Nanobody substitutions against a DUF1826 domain-containing protein from Hyphomonadaceae

The surface that this nanobody covered on the Hyphomonadaceae DUF1826 domain-containing protein consisted mostly of loops, with a few strand residues among them. It offered nonpolar side chains, several positive charges and stretches of exposed backbone. All structures here were computed rather than measured, as was every verdict on whether a change helped binding, hurt it or left it alone.

Target sequence: MEPRLMRAIMAERSVAEGVVPDPTAARLCSGLAELVAEAGREKAELALWNRTLSQHSADAFANLDLCVFEDIRLQGAGVEVLVTLESKLNSLNWSRLVVEQVLEDVRAIIDASAFWSPHYALRLESVDDDACRKFHKDRTDIRLITTYRGAGTQWVDIASSESEPLIQDLATFDIGAFLGRRDGRAQRVFHRSPPIQSSDLSRLVLVLDIERPGWVSHSLKGAVQRIT

Starting nanobody (VHH): QVQLVESGGGLVQAGGSLRLSCAASGRIFSGDILGWFRQAPGKEREFVAVVDWAPDNTDYAHSVKGRFTISRDNAKNTVYLQMNSLKPEDTAVYYCAVNRFTDDGEVDRYWGQGTQVTVSS

A model of the two together, with the target as the first chain:
Amino acid sequence: MEPRLMRAIMAERSVAEGVVPDPTAARLCSGLAELVAEAGREKAELALWNRTLSQHSADAFANLDLCVFEDIRLQGAGVEVLVTLESKLNSLNWSRLVVEQVLEDVRAIIDASAFWSPHYALRLESVDDDACRKFHKDRTDIRLITTYRGAGTQWVDIASSESEPLIQDLATFDIGAFLGRRDGRAQRVFHRSPPIQSSDLSRLVLVLDIERPGWVSHSLKGAVQRIT
Amino acid sequence: QVQLVESGGGLVQAGGSLRLSCAASGRIFSGDILGWFRQAPGKEREFVAVVDWAPDNTDYAHSVKGRFTISRDNAKNTVYLQMNSLKPEDTAVYYCAVNRFTDDGEVDRYWGQGTQVTVSS
Repeated sequence: MEPRLMRAIMAERSVAEGVVPDPTAARLCSGLAELVAEAGREKAELALWNRTLSQHSADAFANLDLCVFEDIRLQGAGVEVLVTLESKLNSLNWSRLVVEQVLEDVRAIIDASAFWSPHYALRLESVDDDACRKFHKDRTDIRLITTYRGAGTQWVDIASSESEPLIQDLATFDIGAFLGRRDGRAQRVFHRSPPIQSSDLSRLVLVLDIERPGWVSHSLKGAVQRIT
Repeated sequence: QVQLVESGGGLVQAGGSLRLSCAASGRIFSGDILGWFRQAPGKEREFVAVVDWAPDNTDYAHSVKGRFTISRDNAKNTVYLQMNSLKPEDTAVYYCAVNRFTDDGEVDRYWGQGTQVTVSS
């Protein structure tokens, strides 16, 4: 048995005592390229990578001053998003470790998805409330989420056979690729922002939406969200 | 608070059909996600079928796909499972479930008490 597969099997069996996640709900990946590929195959509603950073990088994110940070929102082709993001990040007086890590993550996701020629929408946000604390499923194609500071996204598989719902966490720096709503298929995986508890500092969250050609939003705003 | 009561179980010959109903004592909301699960003797409870807020948004366990159909009737506060081409391995207690996303951001799950389905060869 491949060591990576054995580790994934053991991790699933140890996630919660007596709970084994259904592989059609979530699949563990070992990097951004695999994460994006697995999301595009749509065999699970969530592809996730339990990514860690060096202590130096983690400390740099933890020490950011977000008081004057204004959320970054960008959209377009991959090159346009990367160039504009780099310009905006370089204007922020943030440590080079932080800037380089965010750019590397976004570049790697764009590189892994480029063969689809998709439209990208990026948000880097400072979040200090729990307005998104309700479990939901977005009306997007593929939504990648990672949290650089603070508690990560929570998720649930509502088709699990457990007597009580098992709420699971993406850790800080984990990366999750969530499929949005799909016609003709019931939705199993829902996610939310973690509840506000001892949040002395704002959360820093990256959201990167990948919209493949031909994707049509199923929201009331479907035509407005489609760029052709 | 929702109480769920399944009905329509019983003994049927292999190849036969049954229709299960699950009646709710309270209202089923359009945003609720409804499911059927089953548990054979000595086995873990397993997923069978789910339907979300749109009636054609369904999913099924591989072992029942093409044979079973879940549907919902919100006006009657009822969820159904049409079971065709039944096999002895479909023998189990069948449970309905309602998943409700609450205003305070949690998920409430309600279970029925179950109905026995027995498929003889």

In the starting model, binder I33 in CDR1 and F101 in CDR3 lay against target I158 and F190, with F101 also reaching target F135. CDR2 met the target loop from R181 to Q187, while framework residues and CDR3 shared the loop from I158 to P165. Binder D103 and E106 formed salt bridges with target K134 and R192, respectively.

Design 1. I33M and F101M, made together, were inferior by the score to the starting nanobody. In the binder, M33 still touched target I158 but no longer reached F190, while M101 kept the phenylalanine's target partners, F135, I158 and F190. Binder D52 and W53 also lost their contacts with target Q187. Flexible methionines may have fitted this nonpolar patch less snugly than a branched chain and a flat ring, though the blame could not be divided between them.

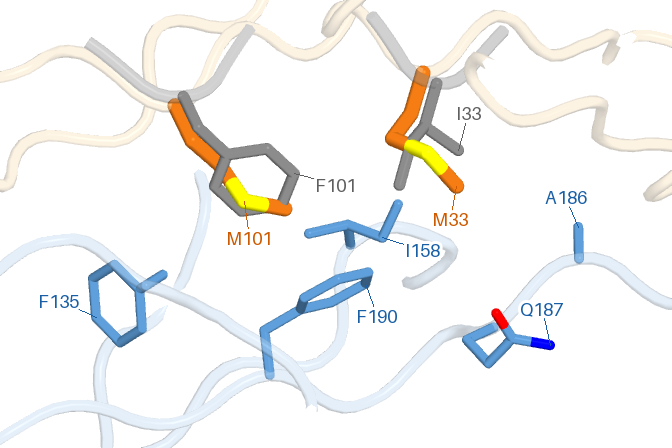
Binder substitutions I33M and F101M, with old side chains in gray, new ones in orange, and target F135, I158, A186, Q187 and F190 in blue. The close-ups each come from a single predicted structure, whose polar contacts are dashed; the text counts only contacts that most of the models share.

Design 2. With F101W alone, the modelled interface deteriorated relative to the start. The tryptophan stayed against target F135 and F190 but gave up I158. Binder N99 lost both its packing and its hydrogen bond to that same residue, and binder R45 stopped resting against target S161. The larger ring probably did not fit without disturbing its neighbours, so being aromatic was not enough.

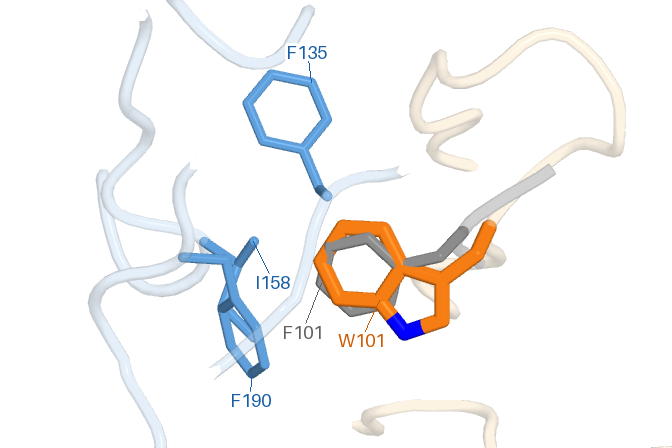
Binder F101W beside target F135, I158 and F190.

Design 3. N99Y, in CDR3, gave a design inferior by the score to the start. The asparagine had both touched target I158 and hydrogen-bonded to its backbone, whereas the tyrosine only touched it. New contacts appeared elsewhere, with target G184 and V156, but binder F37 came away from target S160 and S161, and binder R45 lost its backbone hydrogen bond to S161. The extra packing apparently did not repay the lost hold on this loop.

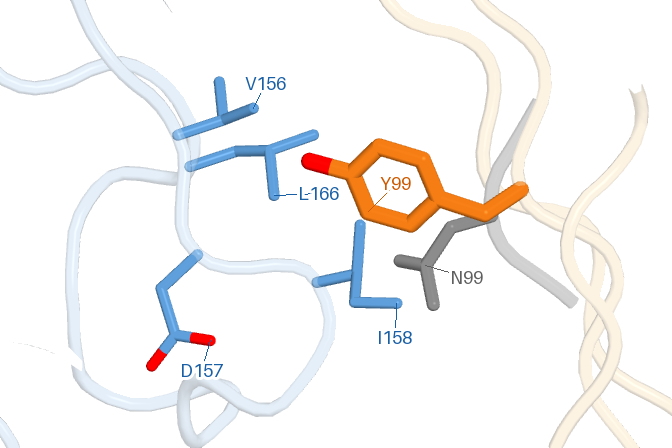
Binder N99Y with target V156, D157, I158 and L166.

Design 4. After R109I, near the end of CDR3, the modelled interface deteriorated sharply, and the start remained the best design so far. The arginine had hydrogen-bonded to the backbone of target I158, S160 and E162 while lying against P165. The variant could not be placed on the target reliably, so its contacts were unknown. Arginine can donate hydrogen bonds to several carbonyls at once, which an isoleucine side chain cannot do at all, so the substitution probably removed an anchor.

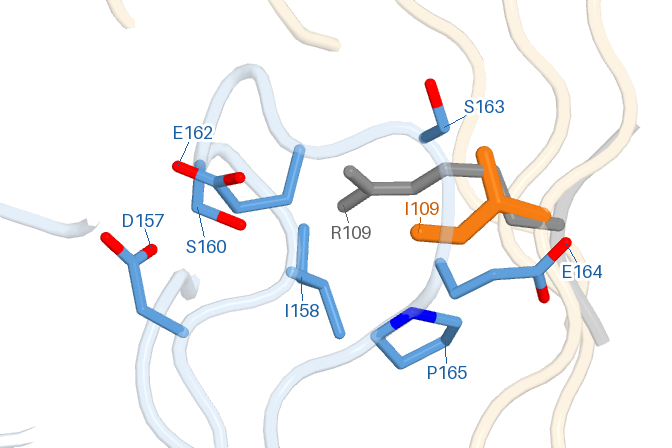
Binder R109I, laid onto the earlier design's pose, with target residues including I158, S160, E162 and P165.

Design 5. V50T, in CDR2, improved the modelled interface and was carried forward. The valine had sat against target A186, which the threonine only grazed. Threonine has nearly the shape of valine, with a hydroxyl in place of one methyl, and may have suited the edge of a polar loop better. The contacts themselves did not explain the gain.

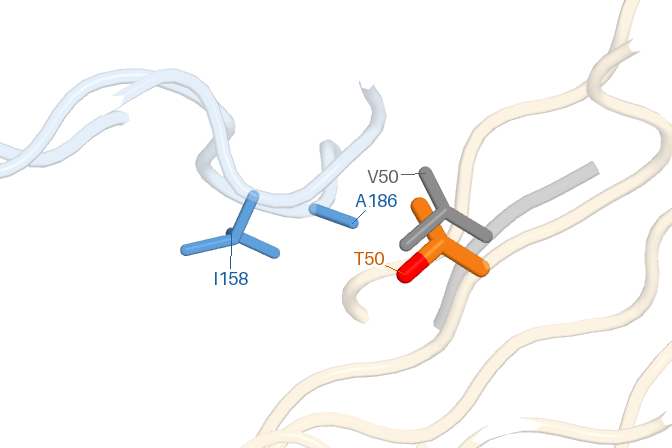
Binder V50T near target I158 and A186.

Design 6. Adding D52E in CDR2 and E106D in CDR3 produced a design superior by the score to V50T alone, and both were kept. Binder D52 had hydrogen-bonded to the backbone of target Q187. Glutamate, one methylene longer, formed a salt bridge with target R181 and leaned on A186, so its extra reach plausibly brought the charge to a partner. Binder E106 was by then only brushing target R192, and D106 made similarly faint contact with R192 and F135. Elsewhere, binder D59 and V107 gained contacts with target R185 and V156, respectively, while binder F37 lost target S160. This design alone could not separate the two substitutions.

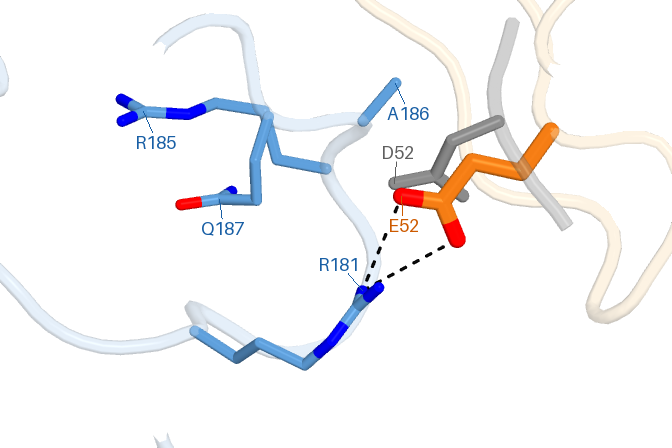
Binder D52E with target R181, R185, A186 and Q187.

Design 7. G105W, in CDR3, was far inferior by the score to the best design so far. The backbone hydrogen bond from this position to target R192 survived, and the new ring added packing against target D130, R133 and P195. However, binder V107 lost target F135 and V156. Glycine permits tight turns and close approaches, so a bulky replacement may have strained the loop even as it touched more of the target.

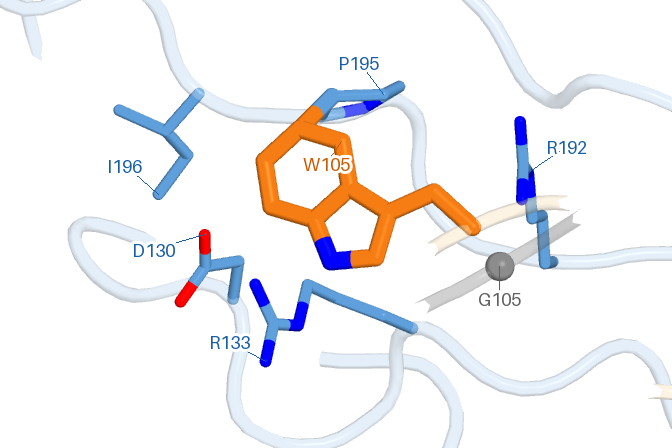
Binder G105W among target D130, R133, R192, P195 and I196.

Design 8. The modelled interface deteriorated with I33L, in CDR1. Leucine met target I158 and F190 just as isoleucine had, and the only contact lost was between binder D59 and target R185. That left the result largely unexplained, although isoleucine branches closer to the backbone and its shape may have fitted the patch better.

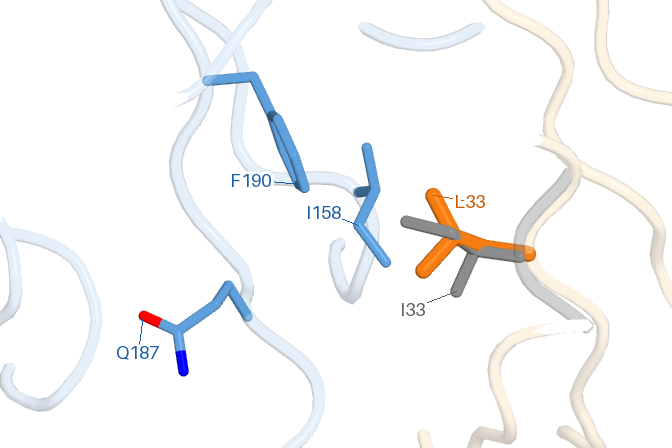
Binder I33L beside target I158, Q187 and F190.

Design 9. T102M, in CDR3, proved inferior by the score to the best design so far. The threonine had only skimmed target K134, and the methionine added no more than a glancing contact with target R4. Binder D59 and V107 lost their packing against target R185 and V156. The longer nonpolar chain seemingly found nowhere to bury itself at this margin of the interface.

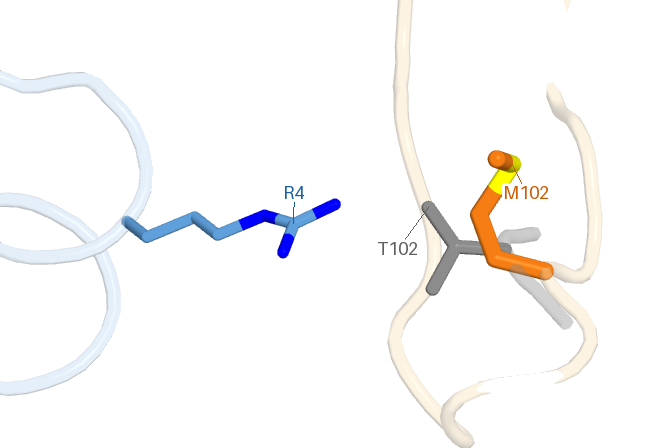
Binder T102M with target R4.

Design 10. N99L made the modelled interface deteriorate greatly. Like the earlier tyrosine, leucine stayed against target I158 without the hydrogen bond to its backbone. Binder F101 gained target V156, but in CDR2, E52 lost target A186 and N57 lost target G184. Because leucine is close to asparagine in size, the missing amide was a likelier cause than bulk.

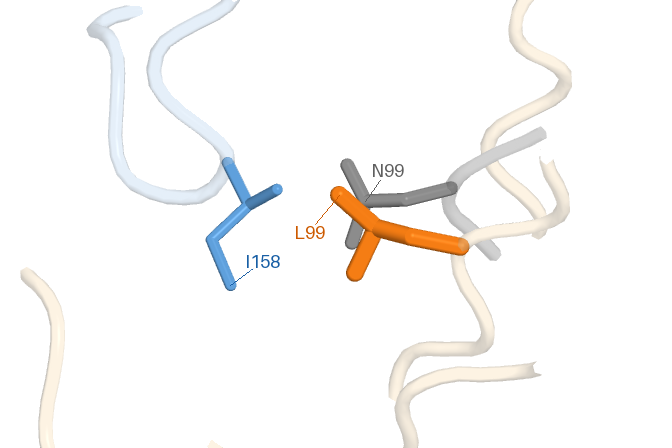
Binder N99L next to target I158.

Design 11. With G105L, the design was far inferior by the score to the best design so far. The leucine kept the backbone hydrogen bond to target R192 and added contacts with R133 and P195, while binder F101 lost target K134 and binder D59 lost target R185. An aromatic and an aliphatic side chain had now both added packing here at a heavy predicted cost, suggesting that the loop depended on glycine's small size or backbone freedom.

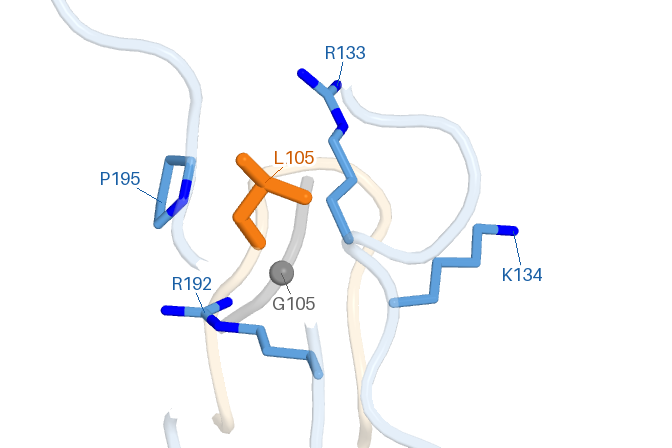
Binder G105L with target R133, K134, R192 and P195.

Design 12. D106E, which restored the original glutamate, left the modelled interface essentially level, and D106 was retained. Either acid only grazed target R192, and the faint contact with target F135 disappeared. Binder N57 lost its hydrogen bond to target G184 and binder F101 lost target K134, without evident cost. Since this reversal mattered so little, the gain in design 6 most likely came from D52E.

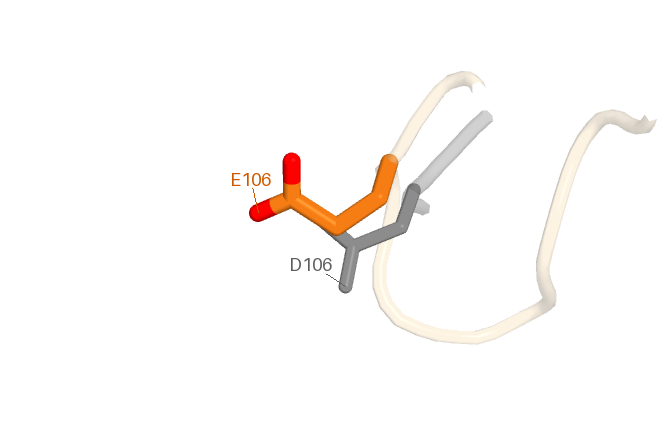
Binder D106E, with no target residue close enough to be drawn.

Design 13. When N99D was tried, the modelled interface deteriorated severely. The packing and hydrogen bond to target I158 vanished, leaving the aspartate without a consistent partner. The nanobody also shifted on the target, and binder N57 lost target G184 and R185. Aspartate resembles asparagine in shape but is charged and lacks its hydrogen-bond donor. Every replacement tried here had lost the bond to the I158 backbone, which pointed to the amide as the important feature.

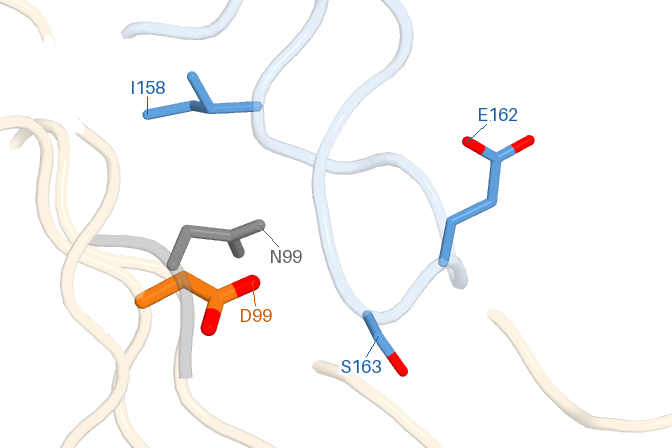
Binder N99D with target I158, E162 and S163.

Design 14. D103L, in CDR3, came out inferior by the score to the best design so far. The aspartate had formed a salt bridge with target K134, whereas the leucine made no lasting contact with the target. Binder D59 and V107 also lost target R185 and V156. The simplest reading was that a useful charge pair had been removed with nothing to replace it.

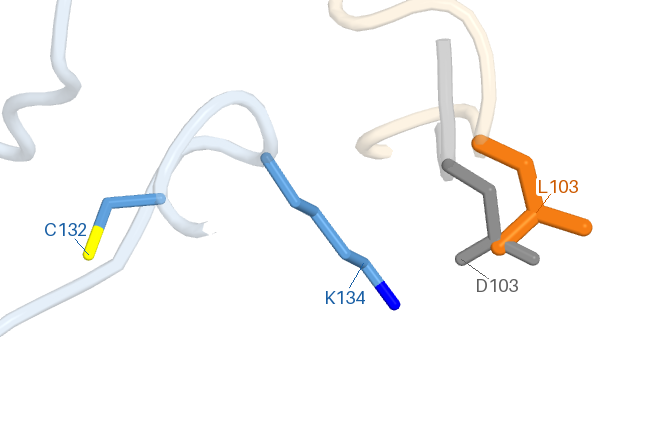
Binder D103L near target C132 and K134.

Design 15. With A54S, in CDR2, the modelled interface improved, and the substitution was kept. Neither alanine nor serine touched the target consistently, so the contacts did not explain the gain. The hydroxyl may have suited a solvent-facing position or influenced the loop's shape. Binder D59 lost target R185 here too, which made that loss a poor explanation for the earlier setbacks.

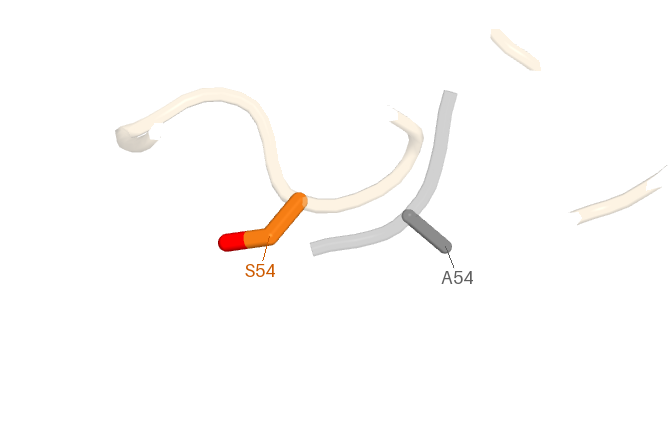
Binder A54S, with the old binder laid onto the new pose and no target residue close enough to be drawn.

Design 15 was the best overall, carrying V50T, D52E, A54S and E106D. It was far superior by the score to the starting nanobody, and its interface was predicted with confidence.

Final sequence: QVQLVESGGGLVQAGGSLRLSCAASGRIFSGDILGWFRQAPGKEREFVATVEWSPDNTDYAHSVKGRFTISRDNAKNTVYLQMNSLKPEDTAVYYCAVNRFTDDGDVDRYWGQGTQVTVSS

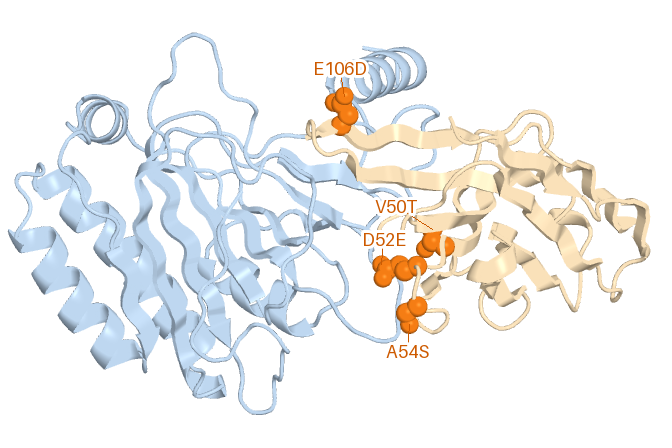
The whole final complex, with the target in pale blue, the binder in pale orange and the side chains that differ from the start as orange spheres.

Against this target, the predictions favored a binder that hydrogen-bonded to the exposed backbone from I158 to S163. Binder N99 and R109 did much of this with an amide and a guanidinium group, supported by framework F37, R45, F47 and W111. Over the nonpolar patch of target F135, I158 and F190, they favored isoleucine at binder position 33 and phenylalanine at 101 above the other nonpolar side chains tried.

They also favored acids able to reach the target's positive charges, namely glutamate at binder position 52 for target R181 and aspartate at 103 for target K134. Either acid served at binder position 106, and small hydroxyl side chains were preferred at 50 and 54 for reasons that remained unclear. The changes to avoid in the binder, as far as the predictions went, were removing the hydrogen-bond donors at 99 or 109, putting larger nonpolar chains at 102 or 103, and replacing G105 with a bulky residue, even one that added contacts.